# Swaps in a minibinder against a Nocardioides barstar domain

The target was a barstar (barnase inhibitor) domain-containing protein from Nocardioides.

Target sequence: MKTVRLDTADTDAREEVLARLGVALGFPAHYGRNLDALADCLAELAEPTGLEWSGWQTLQADDPTGFGRIMLVLDDRTDAEPAFAVWLLEPTD

Starting binder: VSEEELREQEAVRRFFENPEEFRRRLAEYLEAVASAGSEEERREAGKALIRLLAEGFERVMRELNQ

A model of the two together, with the target as the first chain:
């Protein structure tokens, strides 16, 4: 399984988080940084992929509905193939 | 930001900060990801955590529409 890392501790902006998701997961340049685009690009993943996400707590605290909507899209994708996994990480301090 | 959007943000924040059982389960899954002893355990813990957050959010949004 290909594993990629994402850190978003320094941002509470939903659009920036969506942008970093696209970069980490290698989405194409036309990725629109919105929930529909996220769902579509996740469906196009061609190989088993894992995402290690640290710093997610900043978005969750400051934009909880934005975070929740992203969780819905990720959850739905974890039920599909090729396999997709997300690991929400805590700070190691 | 619309009045409806602000209400949604408050409801979701209150849910994730308050039901004690939800916060306990969240902490348990976060620990399970960090301490998983195998790749299979880690994958299962990660999926369960995402599911917990997604289902909690969906429940709050459903209740707001009632």
């Amino acid at each position: 399984m290909k594993t990629v890392r994402l850190d978003t501790a320094d941002t509470d902006a939903r659009e920036e988080v969506l942008a970093r998701l696209g970069v980490a997961l290698g989405f194409p340049a036309h990725y629109g940084r919105n929930l529909d685009a996220l769902a579509d690009c996740l469906a196009e993943l061609a190989e088993p992929t894992g995402l290690e996400w640290s710093g997610w707590q900043t978005l969750q605290a400051d934009d909880p509905t934005g975070f929740g909507r992203i969780m819905l899209v990720l959850d739905d994708r974890t039920d599909a193939e090729p396999a997709f996994a997300v690991w929400l990480l805590e700070p190691t301090d | 930001v619309s009045e409806e959007e602000l209400r949604e943000q408050e409801a979701v924040r209150r849910f994730f900060e308050n039901p004690e059982e939800f916060r306990r389960r969240l902490a348990e899954y976060l620990e399970a990801v960090a301490s998983a002893g195998s790749e299979e355990e880690r994958r299962e813990a990660g999926k369960a955590l995402i599911r917990l957050l997604a289902e909690g959010f969906e429940r709050v949004m459903r209740e707001l529409n009632q």

All structures and changes in binding were computed, not measured.

## Contacts along the first and third helices

The starting binder served as the reference, the design to beat. The first variant combined F16->L, at a ring resting on target Q60, with R43->K, at a residue grazing target M1 and W87. As a result, predicted affinity fell sharply. No reliable pose emerged, though losing the ring plausibly cost more than exchanging one positive residue for another.

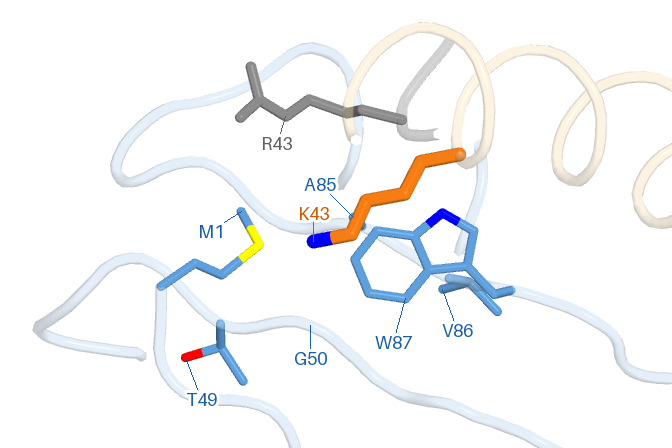
R43->K overlaid on the reference pose near target M1 and W87, with the old side chain gray, the new one orange and target residues blue. Dashes in these pictures mark polar contacts in a single prediction; the text counts only contacts that most of the models share.

I50->K and A54->L changed residues that lay against target L74, D75, V86 and L88, and against M71, L72 and D75, respectively. When these swaps entered the binder, modelled affinity dropped steeply. The new contacts were uncertain, but a buried charge or crowding by leucine could explain the loss.

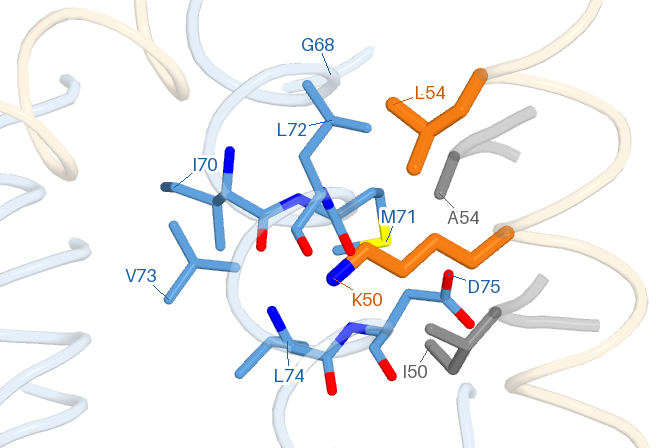
I50->K and A54->L on the reference pose, beside target M71, L72, L74 and D75.

I50->G stripped the same isoleucine, while E8->R and R51->K replaced salt-bridge partners of target R69 and of target D75 and D79, respectively. The consequence was much weaker predicted binding, without a dependable pose. Glycine may have left a cavity and loosened the helix, and R8 may have repelled target R69.

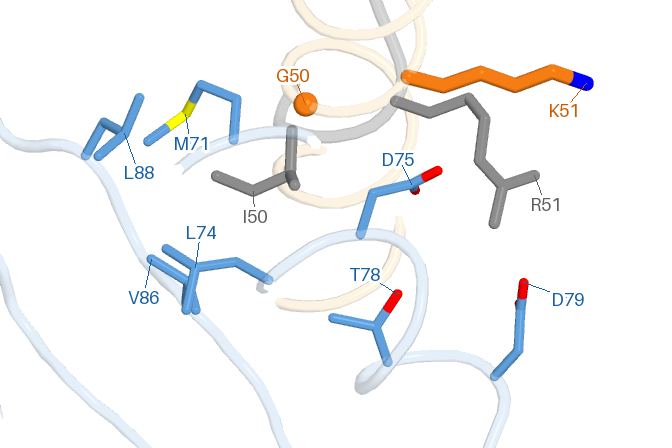
I50->G and R51->K on the reference pose, near target D75, D79, V86 and L88.

E8->A removed the charge facing target R69, and R13->H replaced a residue that touched target P64 and hydrogen-bonded to the A61 backbone. This variant was predicted to bind far worse. It could not be placed reliably, perhaps because neither replacement could preserve the original polar link.

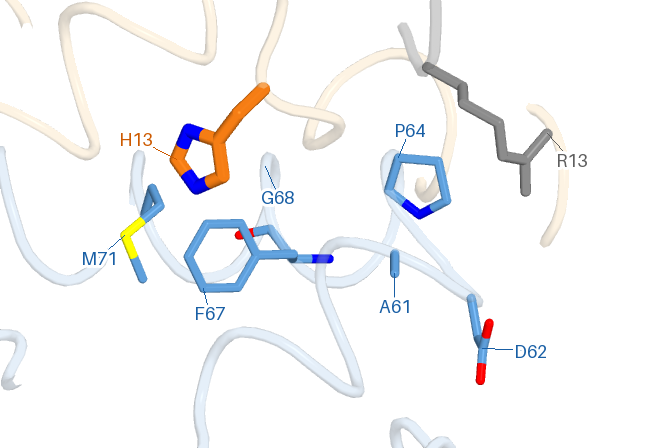
R13->H on the reference pose, near target A61 and P64.

R13->M and I50->A altered the contact with target A61 and P64 and the packing around target V86 and L88. As a result, computed affinity decreased greatly and the pose became uncertain. Methionine lacks arginine's hydrogen-bond donors, and alanine was probably too small to fill isoleucine's place.

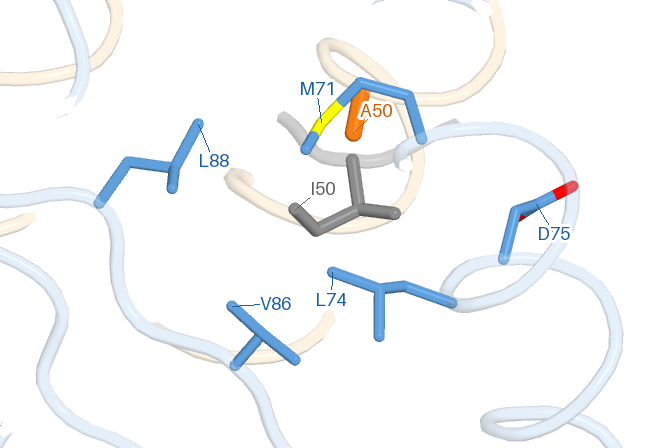
I50->A on the reference pose, facing target L74, V86 and L88.

R13->H returned alongside Q9->S and K47->E. Binder Q9 had hydrogen-bonded to target D63 and T65, while K47 touched target T78 and paired with D79. With these swaps in place, predicted affinity plunged. No trustworthy pose was found, but serine's short reach and repulsion between glutamate and target D79 were plausible causes.

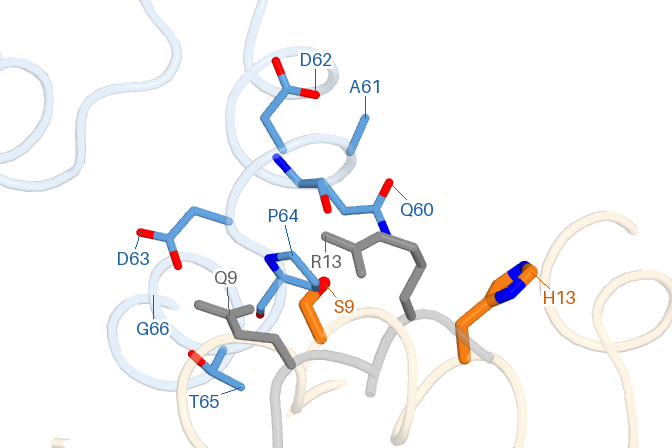
Q9->S and R13->H on the reference pose, along target A61 to T65.

L49->F, I50->H and L53->M reworked a hydrophobic cluster, in which L49 and I50 met target L88 and L53 met target F67 and M71. The predicted consequence was severely weakened binding. Contacts could not be assigned, although the new rings may have fitted poorly where aliphatic side chains had sat.

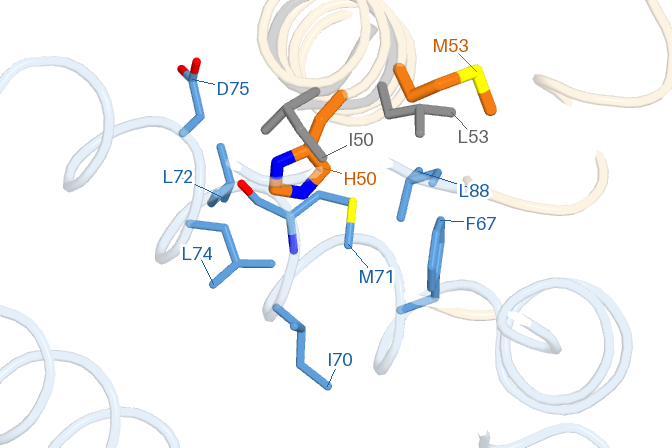
I50->H and L53->M on the reference pose, near target F67, M71 and L88.

## The rim around target P64, R69 and D79

V12->A trimmed a contact with target P64 and T65, and E58->M replaced a glutamate lying on target L72. The variant was expected to bind much worse. With no credible pose, the contacts offered no explanation.

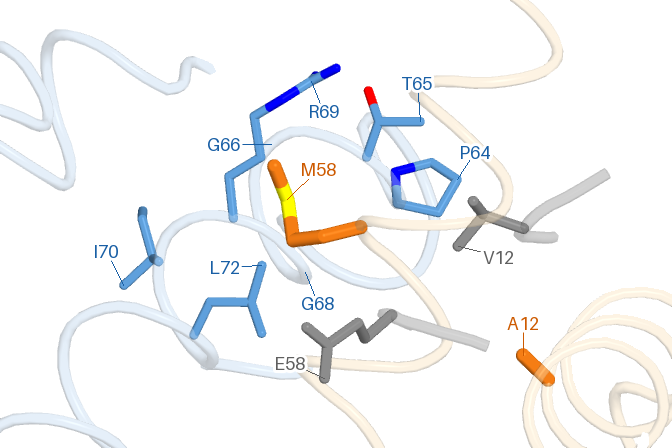
E58->M and V12->A on the reference pose, near target P64, T65 and L72.

E5->K changed a residue with no lasting target contact, while E8->L removed the partner of target R69. As a result, modelled affinity fell heavily. The pose was unresolved, but losing the salt bridge and adding positive charge nearby may both have hurt.

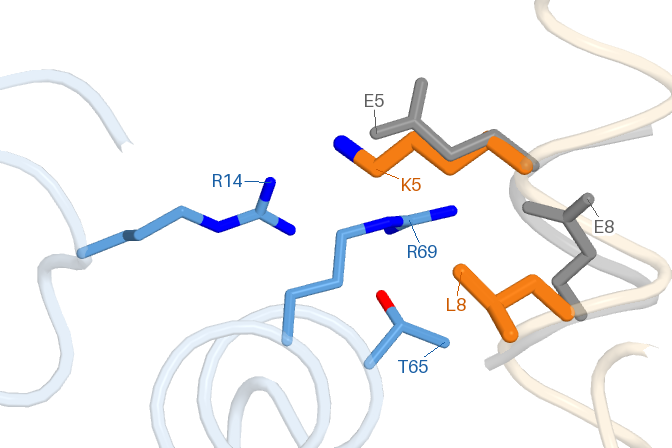
E8->L and E5->K on the reference pose, with target R14, T65 and R69.

V12->S put a hydroxyl where valine had touched target P64 and T65, and R51->K altered the bridge to target D75 and D79. When both were introduced, predicted affinity dropped sharply, leaving no reliable pose. Serine may have suited the proline surface poorly, and lysine may not have spanned both carboxylates.

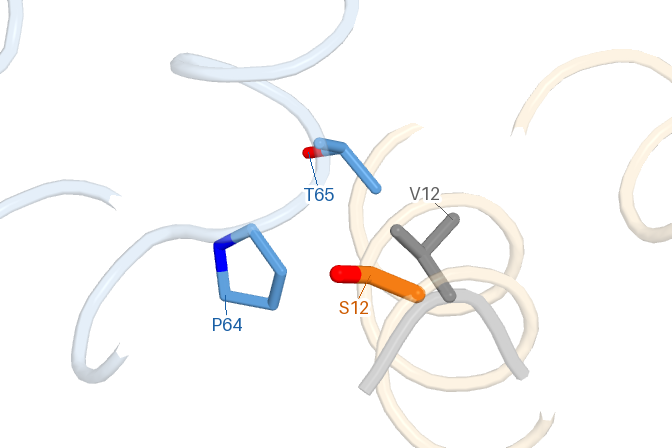
V12->S on the reference pose, beside target P64 and T65.

V12->A and R13->F changed neighbours that both rested on target P64. The consequence was far weaker computed binding. Placement was uncertain, though phenylalanine could not have reproduced arginine's hydrogen bond to the target A61 backbone.

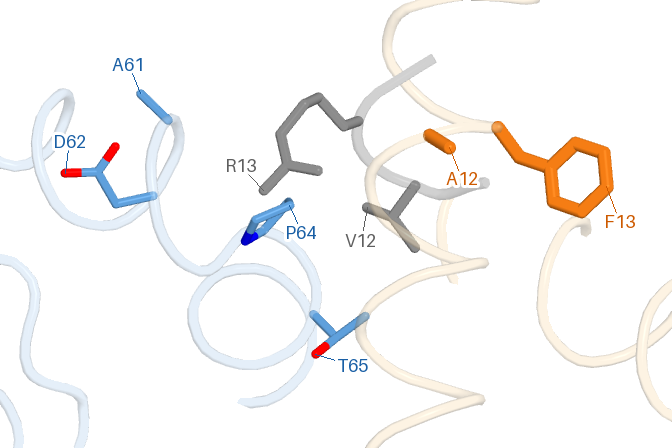
R13->F and V12->A on the reference pose, near target A61, P64 and T65.

K47->W replaced the partner of target D79, and M61->E changed a residue that only brushed target R69. This variant bound far worse in the prediction. No dependable pose emerged, and trading a salt bridge for a bulky ring was one possible cause.

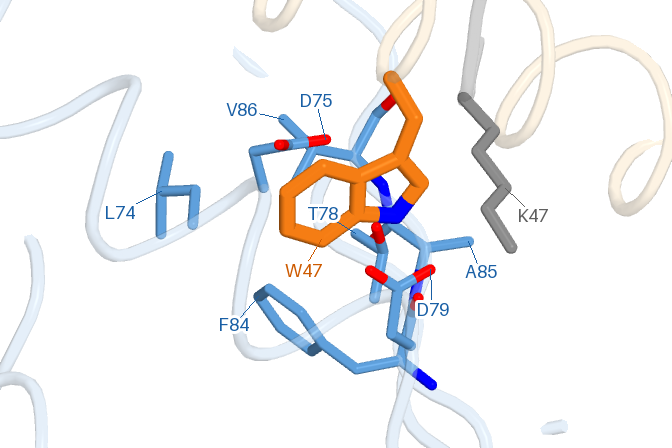
K47->W on the reference pose, beside target T78 and D79.

Q9->D, L30->I and K47->R came together. Q9 had bonded to target D63 and T65, L30 had touched target W56, L88 and E90, and K47 had met target T78 and D79. As a result of the swaps, predicted affinity decreased.

Binder D9 still bonded to target T65 but brought a like charge close to D63. I30 lost target L88, R47 kept the salt bridge but lost target T78, and V12 slipped off target T65. Repulsion and thinner packing probably shared the blame.

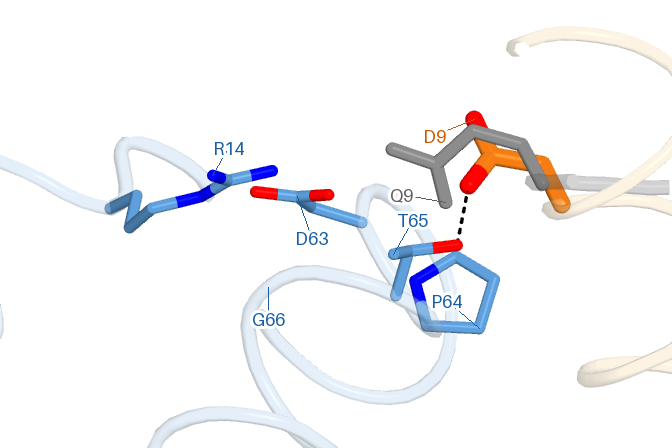
Q9->D beside target D63, P64 and T65.

## The surface around target M71 and its flanks

Still on the starting binder, L53->I reshaped a contact with target F67 and M71, and E58->D shortened the side chain on target L72. With these swaps in the binder, predicted affinity rose, and the variant became the reference.

I53 kept both partners, while D58 only grazed target L72. Elsewhere, binder F16 gained target F67, I50 lost target L74, and A54 lost target M71. The helices may have settled into a better fit, though neither swap could be credited alone.

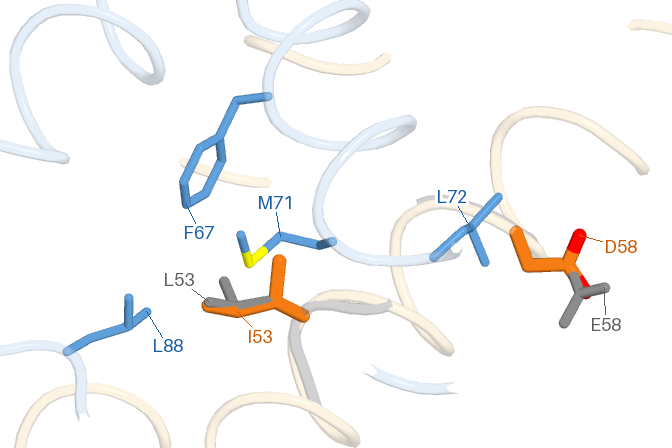
L53->I and E58->D against target F67, M71 and L72.

E8->R and K47->Q removed the new reference's partners for target R69 and D79, while F57->W enlarged a ring lying across target T65, G68, R69 and L72. The predicted consequence was greatly weakened binding, without a trustworthy pose. Lost charge pairing, crowding over target G68, or both could have been responsible.

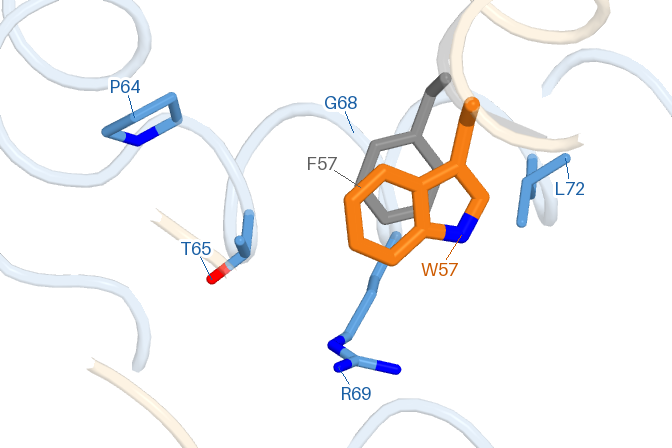
F57->W on the reference pose, over target T65, G68, R69 and L72.

V12->A, L26->Q and R43->K changed residues touching target P64 and T65, target W56, and target M1, respectively. This variant was predicted to bind better and became the reference, retaining I53 and D58.

A12 kept valine's partners, and K43 only brushed target M1 and W87. Q26 stayed on target W56 and added a hydrogen bond to Q60, a plausible but unisolated source of the gain. Binder K47 also bonded to the target T78 backbone, I50 reached target M71, and D58 settled onto target L72. V12->A and R43->K were thus tolerated here, suggesting that their earlier losses reflected the accompanying swaps or the different background.

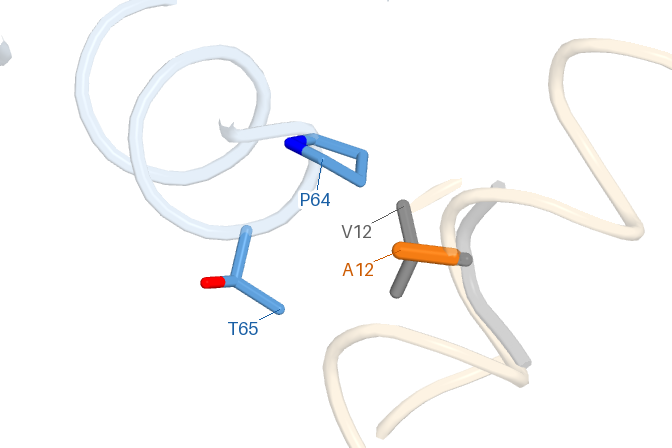
V12->A against target P64 and T65.

I50->Y enlarged a residue seated among target M71, D75, V86 and L88, and F57->N removed the ring over target G68 and L72. As a result, computed affinity fell steeply. The pose was unreliable, but tyrosine may have overfilled one site while asparagine left the other uncovered.

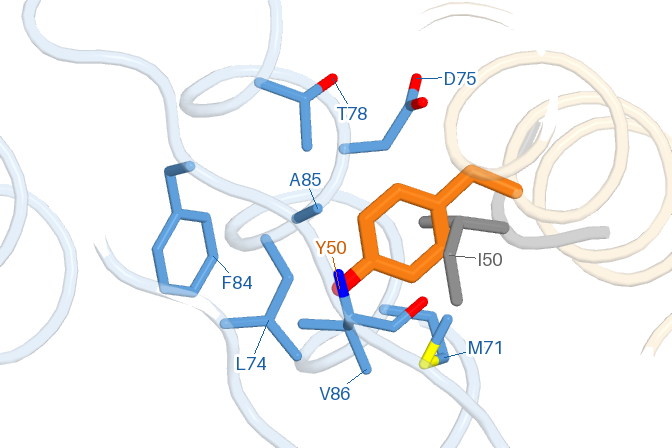
I50->Y near target M71, L74, D75 and V86.

## The whole interface

The best design carried V12->A, L26->Q, R43->K, L53->I and E58->D. Its interface was confidently modelled, and it was predicted to bind far better than the starting binder.

Final binder: VSEEELREQEAARRFFENPEEFRRRQAEYLEAVASAGSEEERKEAGKALIRLIAEGFDRVMRELNQ

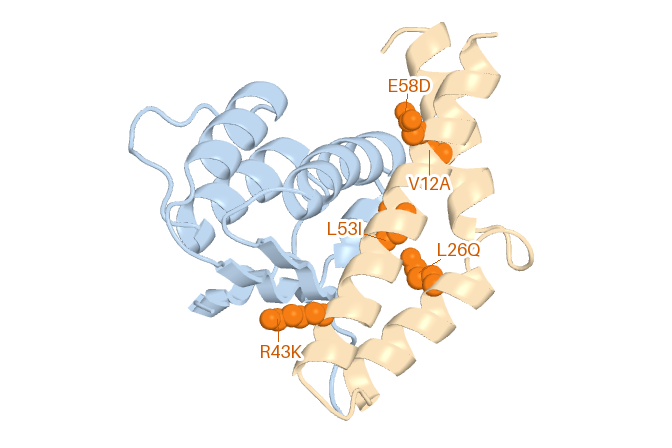
The final complex, with the target pale blue, the binder pale orange and the swapped side chains as orange spheres.

The predictions favored a closely fitted hydrophobic centre: aliphatic binder residues L49, I50 and I53 against target F67, M71, V86 and L88, a small A54, and phenylalanines at 16 and 57. Binder L30 and V33 extended this surface to target W56 and W87. Every variant that replaced I50 fared far worse, although each carried other swaps too.

Around that centre, the predictions favored complementary charges, with binder E8 facing target R69, R42 facing target E52, and K47 and R51 facing the target's D75 and D79 patch. Neutral glutamines at binder positions 9 and 26 supplied hydrogen bonds, while a small nonpolar residue at 12 and arginine at 13 covered target P64. As far as combined swaps could show, the things to avoid were cavities, charges or bulky rings at position 50, broken salt bridges on the rim, and acidic residues beside target D63 or D79.